# A nanobody against dimethylarginine dimethylaminohydrolase

One arginine stands out at this site on N(G),N(G)-dimethylarginine dimethylaminohydrolase from Chloroflexota. It sits on a target loop and forms a salt bridge with a framework glutamate of the starting nanobody. All structures and binding effects here are computed predictions, not measurements.

Target: MTFSQALLRRPAATMVAGITTAALGLPDYQLALAQHHQYDLALQAAGLTTTVLEALPDFPDSVFVEDCAVLAGSLAVLTRPGAGSRRGEELAIRAALEGIFSQVLQIEAPATLDGGDICQIDDHFLLGVSARTDRAGAEALAALLTEKGFSSEPVDITSWSGILHLKSAINYLGDGMLLVDERLARHPAIARYECILVPQQEAYAANSLRVNDRVLVPAGFSLTQKKISQAGLRTVSLNMSEFQKLDGGLSCLSLRW

Starting nanobody: EVQLVESGGGVVQPGGSLRLSCAASGFTFSDYNLYWYRQAAGIERELIASIKKDGIAQYVDSVKGRFTISRDNSENTMYLQMNSLRAEDTGLYYCAAAFPNDDWYGPVKFYWGQGTLVTVSS

Predicted complex (target, then binder):
Amino acid sequence: MTFSQALLRRPAATMVAGITTAALGLPDYQLALAQHHQYDLALQAAGLTTTVLEALPDFPDSVFVEDCAVLAGSLAVLTRPGAGSRRGEELAIRAALEGIFSQVLQIEAPATLDGGDICQIDDHFLLGVSARTDRAGAEALAALLTEKGFSSEPVDITSWSGILHLKSAINYLGDGMLLVDERLARHPAIARYECILVPQQEAYAANSLRVNDRVLVPAGFSLTQKKISQAGLRTVSLNMSEFQKLDGGLSCLSLRW
Amino acid sequence: EVQLVESGGGVVQPGGSLRLSCAASGFTFSDYNLYWYRQAAGIERELIASIKKDGIAQYVDSVKGRFTISRDNSENTMYLQMNSLRAEDTGLYYCAAAFPNDDWYGPVKFYWGQGTLVTVSS
Repeated sequence: MTFSQALLRRPAATMVAGITTAALGLPDYQLALAQHHQYDLALQAAGLTTTVLEALPDFPDSVFVEDCAVLAGSLAVLTRPGAGSRRGEELAIRAALEGIFSQVLQIEAPATLDGGDICQIDDHFLLGVSARTDRAGAEALAALLTEKGFSSEPVDITSWSGILHLKSAINYLGDGMLLVDERLARHPAIARYECILVPQQEAYAANSLRVNDRVLVPAGFSLTQKKISQAGLRTVSLNMSEFQKLDGGLSCLSLRW
Repeated sequence: EVQLVESGGGVVQPGGSLRLSCAASGFTFSDYNLYWYRQAAGIERELIASIKKDGIAQYVDSVKGRFTISRDNSENTMYLQMNSLRAEDTGLYYCAAAFPNDDWYGPVKFYWGQGTLVTVSS
């Protein structure tokens, strides 16, 4: 996958009030700002031009911009976040996307959809049905994608213990290859792809991010990083400790096109 | 109508102690998560401790073991006991309150006090 642009949002000082199941302690805001800046620099080093929007203090989770939109060719689809405290974040990025995408549509109430449930594999989209993305939201997105010439299929993840979004457990590395939490390798929608399996003890690293010629990997997950490298992919380690405390991974911090 | 009023700030030598209080009114205190933030000169205010409505307290690493957050729901008051104070603890200390976001629709509104100044100097 080739990207030239990314949209990010600065972490808010209120991020400590964000939604999390991680039980890893409170994020250190100055460290989060430093890690976010290093992530931005890593995207630029991969050839992306980045835009960093100002923090939204009323939205503690707003740094996780991936949940706010789905990008497909010339189409941007504003989501409708499943968590009530996040509703309004998608409207806060509308103006930025309208300056870039010729067509900006949105998921309508009462449907819910988080962008973190949407995994693009070339022209095919896996649509996670979860606590955050309901079946109506997935179906609404599928219709828009079909109209634009893409294919999609739903993946019900509601029984996947400890997994919030589809991309918490599954990410596309290009060339028909998925990075997959080992617990999910046998699922029919996944098993038809070549898989690099993430060991359960490194499950957080399943959210690694392919950008152009490299894969960004969270630091501290050496088994997963080694497996990605052995598959012939260049890796770059980034410190993500403060976002991990909020159940946030590398893909969550940007929208890319 | 929501009010948070901090008190207890002052000047103290390194290694000393202070106890900050935050008196709250205008909302159902027991339903809210509570926070202490501090703002050093030239830095954005940052969280240092939190206490949820169920009483679970959490701390950033720089104050863990030295600071203790507590709440008294019968007095609508939150406290911060600060021990072993260091020069880097100098700053304006704010209390804050927010309704738990997993029980709330729409933006998570933070309510802030005006701050109380803590100066740690030899």

Numbering is sequential along each chain, with no antibody scheme. Each candidate changes the working design, the best nanobody so far. Residues are the binder's unless marked as the target's.

## CDR3 and the target's loops

Q: V108 in CDR3 rests on target P60 and shares a backbone hydrogen bond with target D58. How does V108→S change binding?

A: It severely erodes predicted binding. No reliable pose emerges, but serine probably offers the proline too little nonpolar surface.

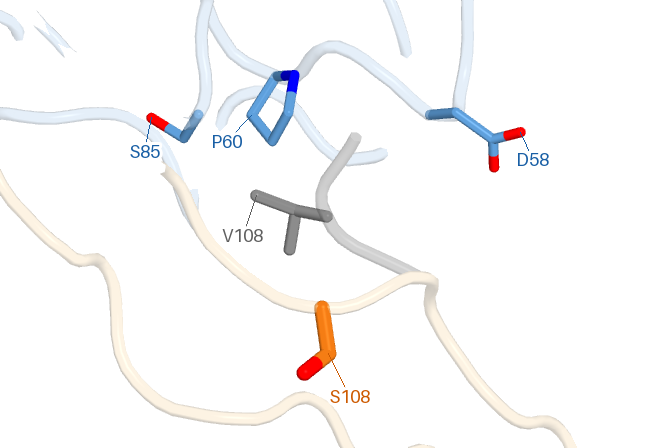
V108→S overlaid on the earlier pose, with the old side chain gray, the new one orange and target D58, P60 and S85 blue. Here and below, any dashes link polar atoms that lie close in one sampled model; the description keeps to bonds found in a majority of the models.

Q: Would V108→I, at that same contact with target D58 and P60, be a step backward?

A: No, it is a predicted step forward, and it is kept. Isoleucine retains both contacts and also reaches target S85, so its extra carbon likely improves the fit.

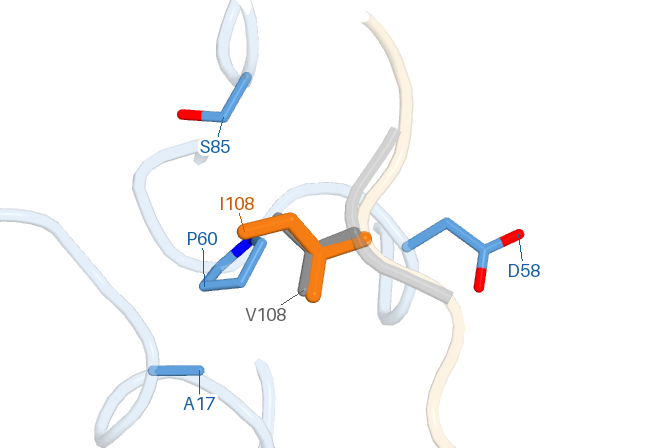
V108→I beside target D58, P60 and S85.

Q: Y59 in CDR2 grazes target L26. In CDR3, N101 hydrogen-bonds to the backbone of target A17 and G18 and leans on target I19, while K109 brushes target D58. Would a candidate with Y59→W, N101→L and K109→N bind less well than the working design?

A: Yes, far less well by prediction, and it is dropped. Its placement is uncertain. Leucine cannot make side-chain hydrogen bonds, but any of these changes could be responsible.

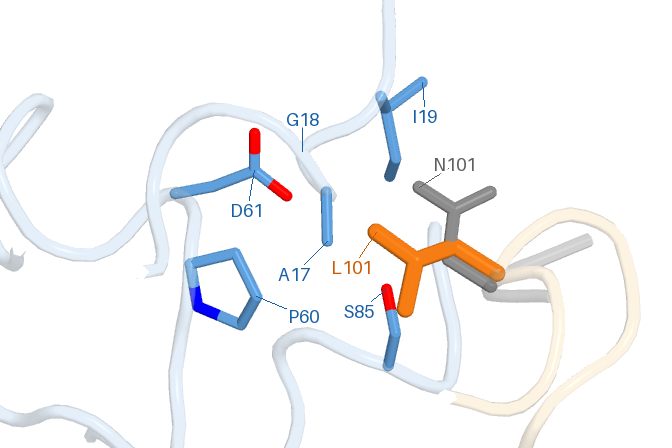
N101→L near target A17, G18 and I19.

Q: Y59 skims target L26, and F110 in CDR3 lies against target T14 and A17. Is my colleague right that Y59→M with F110→T weakens binding?

A: Yes, the predicted loss is large, and neither is kept. No dependable pose is found. Losing the phenylalanine's packing may matter, though the pair cannot be separated.

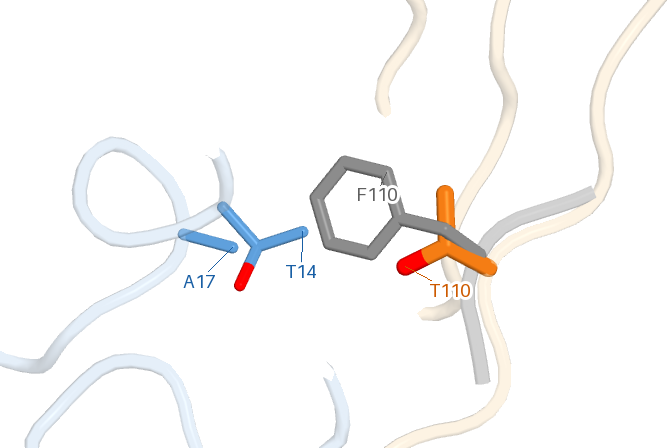
F110→T overlaid on the earlier pose, with target T14 and A17.

Q: In CDR3, Y105 sits against target G84 and K109 just reaches target D58. What do Y105→V and K109→H do to binding?

A: They boost predicted binding, and both join the working design. V105 still meets target G84 and H109 only grazes target D58, so the contacts do not explain the gain.

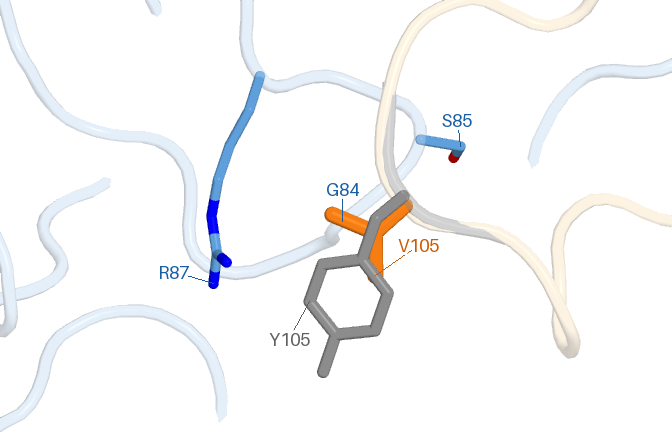
Y105→V beside target G84, S85 and R87.

## CDR1 and CDR2 alongside CDR3

Q: S50 in CDR2 brushes target L26, and G106 in CDR3 bonds backbone to backbone with target G84. Would S50→A with G106→S set the binder back?

A: Yes, modelled binding worsens sharply, so both are discarded. The complex has no trustworthy pose. The loop may need glycine's backbone freedom, although that change is not tested alone.

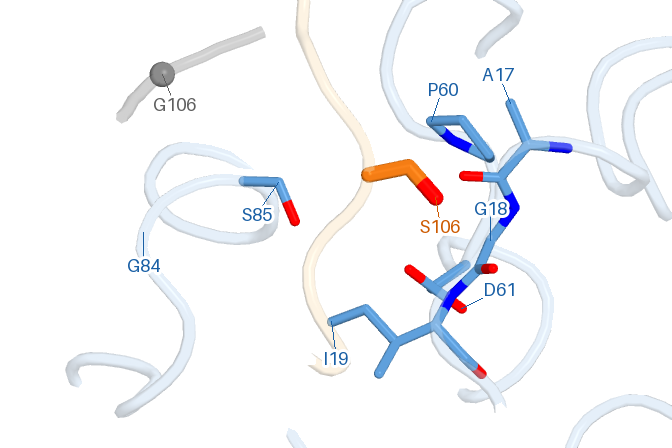
G106→S overlaid on the earlier pose, near target G84 and S85.

Q: Neither D31 in CDR1 nor D102 in CDR3 touches the target steadily. Would D31→E with D102→E bind less well than the working design?

A: No, it is expected to bind about as well, and the working design stands. Both glutamates preserve the charge and also lack steady contacts, which probably explains the tie.

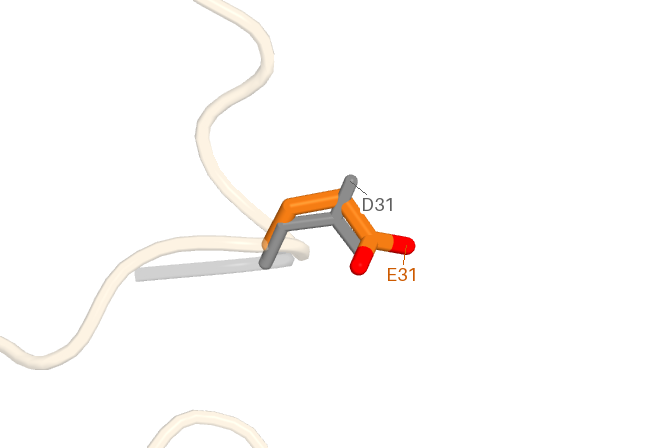
D31→E, with no target residue close enough to draw.

Q: D31 has no steady target partner, and S50 only skims target L26. Does D31→E with S50→R bind more poorly, as my colleague thinks?

A: No, it is predicted to bind more strongly, and both changes carry forward. R50 hydrogen-bonds to the backbone of target V16 and lies along target V16 and L26. Arginine's long stem and polar tip seem to suit this patch. It is the likelier contributor, since E31 makes no steady contact and brings no gain in the previous pairing.

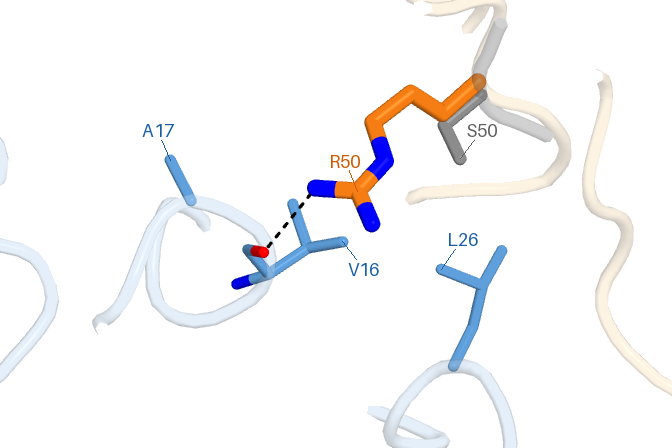
S50→R beside target V16, A17 and L26.

Q: Y35 in CDR1 presses on target V16, a helix residue. How does Y35→V affect binding?

A: It greatly erodes computed binding, so tyrosine stays. The pose is unresolved, but valine is plausibly too short to replace the ring.

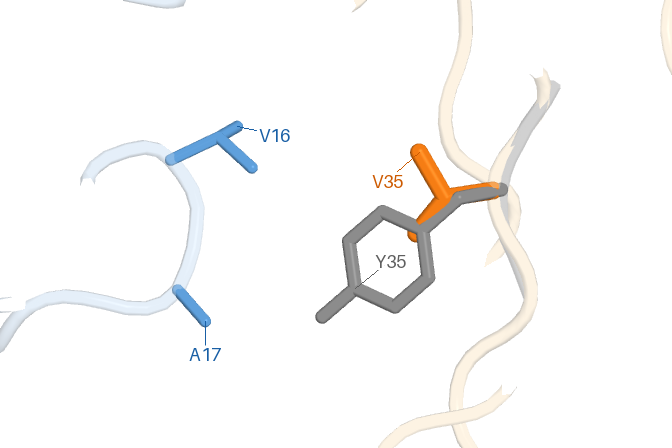
Y35→V near target V16 and A17.

Q: R50 engages target V16 and L26, while P107 in CDR3 nestles against target D58 and F59. Would R50→L with P107→N be a step backward?

A: Yes, a large one in the prediction, and neither is adopted. No convincing pose results. Losing arginine's hydrogen bond, proline's rigidity or both could be the cause.

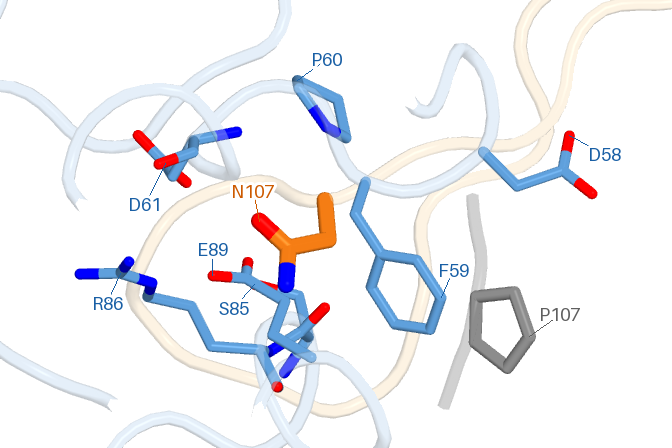
P107→N overlaid on the earlier pose, near target D58, F59 and P60.

## The CDR3 backbone and its flanks

Q: I108 contacts target P60 and S85 and bonds to the backbone of target D58. Would I108→N bind less well than the working design?

A: Yes, much less well as modelled, so isoleucine remains. The backbone bond survives, but the packing disappears. R50 also stops packing against target V16, and N101 loses its bond to target G18. Together with the serine result, this suggests position 108 needs nonpolar bulk.

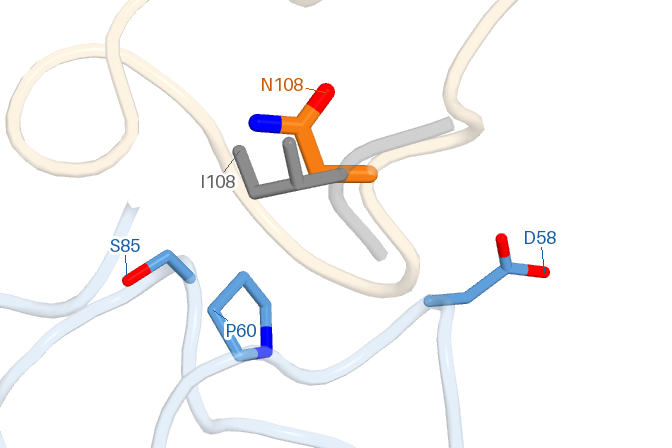
I108→N beside target D58, P60 and S85.

Q: W104 in CDR3 shares a backbone bond with target S85, and V105 rests on target G84. My colleague expects W104→D with V105→D to bind more poorly. Is that so?

A: Yes, predicted binding falls, and the pair is set aside. D104 merely brushes target G84, D105 has no steady contact, and N101 loses its bonds to target A17 and G18. Adjacent negative charges may favor water and draw the loop away.

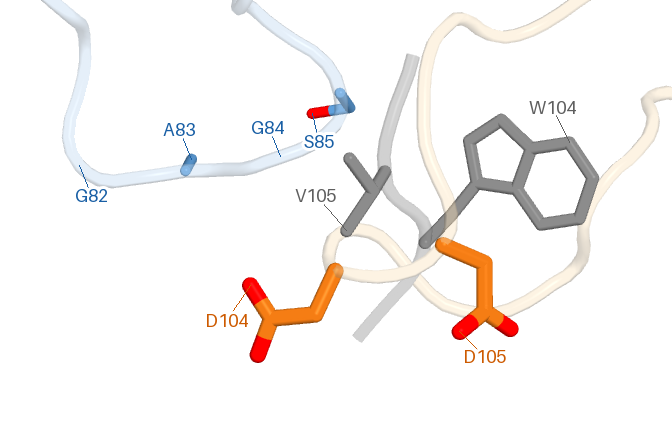
W104→D and V105→D near target A83, G84 and S85.

Q: N101 bonds to the backbone of target A17 and G18, and F110 covers target T14 and A17. How do N101→K and F110→W change binding?

A: They cut predicted binding steeply and are rejected. K101 lies against target A17, G18 and I19 and bonds only to G18, while W110 keeps phenylalanine's partners. R50 loses its packing on target V16. The larger side chains may shift the binder, but the contacts hardly explain so large a loss.

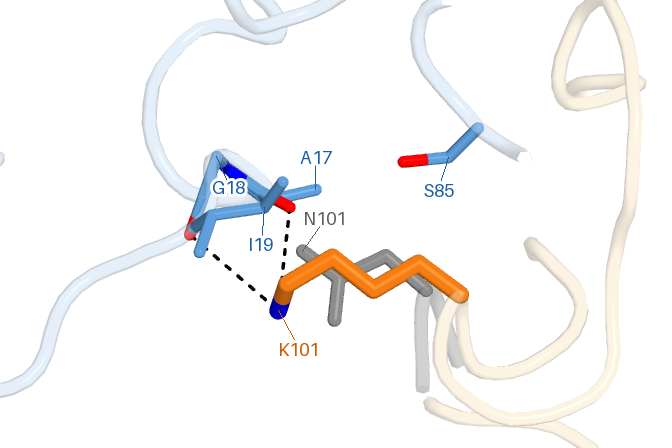
N101→K beside target A17, G18 and I19.

Q: P107 fits against target D58 and F59. Would P107→E be a setback?

A: Yes, computed binding becomes far worse, and proline stays. The binder cannot be placed with confidence. Glutamate probably loosens the loop and may be repelled by target D58.

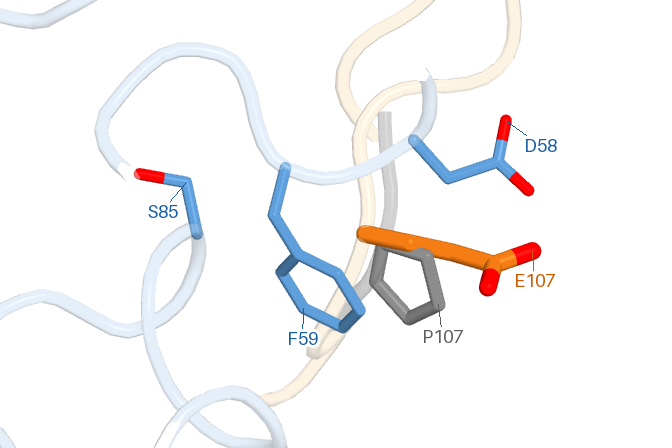
P107→E near target D58, F59 and S85.

Q: N33 in CDR1 and P100 in CDR3 lack steady target contacts, while N101 bonds to target A17 and G18. Would N33→D, P100→I and N101→H together bind less well than the working design?

A: No, the candidate is predicted to bind better, and all three are kept. I100 lightly touches target A17, and neither D33 nor H101 makes a steady contact. The contacts leave the gain unexplained, though the N101 bonds appear dispensable in this combination.

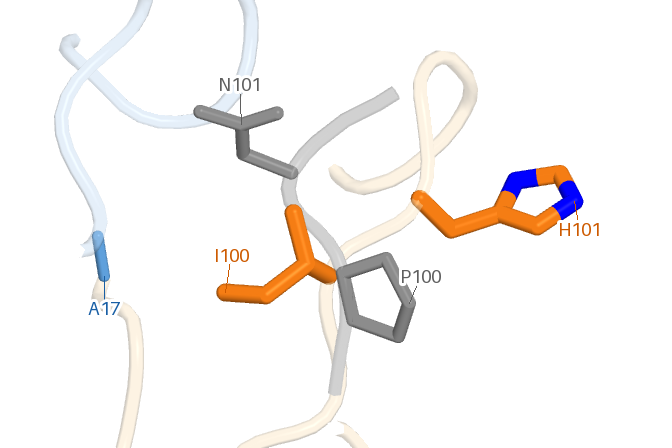
N101→H and P100→I near target A17, with the old binder overlaid on the new pose.

Q: W104, G106 and I108 make backbone bonds to target S85, G84 and D58 respectively, and I108 also rests on target P60 and S85. Is my colleague right that combining W104→D, G106→Y and I108→P weakens binding?

A: Yes, predicted binding is far weaker, and the working design stands. D104 meets target I19 and bonds to the backbone of target G84 and S85, which Y106 only grazes. P108 touches target P60 but, lacking an amide hydrogen, loses the backbone bond. V105 gains a backbone bond to target S85, P107 trades target D58 and F59 for S85, and framework E44 stops packing against target Y29. The loop seems to slip, with no single change clearly to blame.

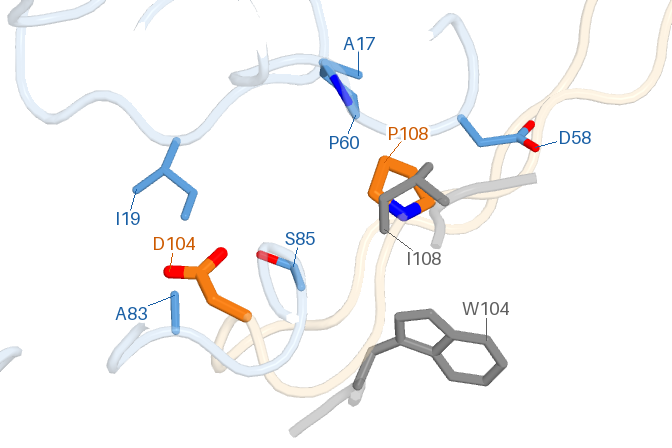
I108→P and W104→D near target I19, D58, P60 and S85.

## The whole interface

The best design carries D31→E, N33→D, S50→R, P100→I, N101→H, Y105→V, V108→I and K109→H, and is predicted to bind far better than the start.

Final nanobody: EVQLVESGGGVVQPGGSLRLSCAASGFTFSEYDLYWYRQAAGIERELIARIKKDGIAQYVDSVKGRFTISRDNSENTMYLQMNSLRAEDTGLYYCAAAFIHDDWVGPIHFYWGQGTLVTVSS

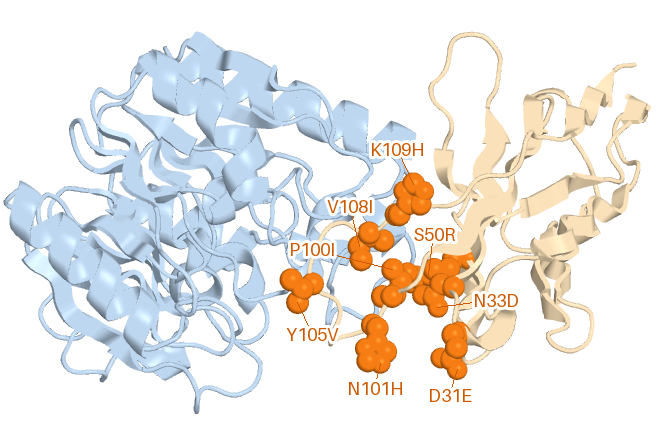
The final complex, with the target pale blue, the binder pale orange and changed side chains as orange spheres.

The predictions favor a CDR3 whose backbone bonds to target S85, G84 and D58 through positions 104, 106 and 108. They prefer nonpolar isoleucine at 108 and rigid proline at 107, with less direct support for glycine at 106 and phenylalanine at 110.

Around target V16 and L26, they favor aromatic Y35 and probably the long reach of R50. L47 and Q58 also line this patch, while Y37 meets target A13 and E44 pairs with target R10, though these four go untested.

The predictions argue against small polar residues at 108, glutamate at 107, valine at 35, paired aspartates at 104 and 105, and lysine at 101 combined with tryptophan at 110.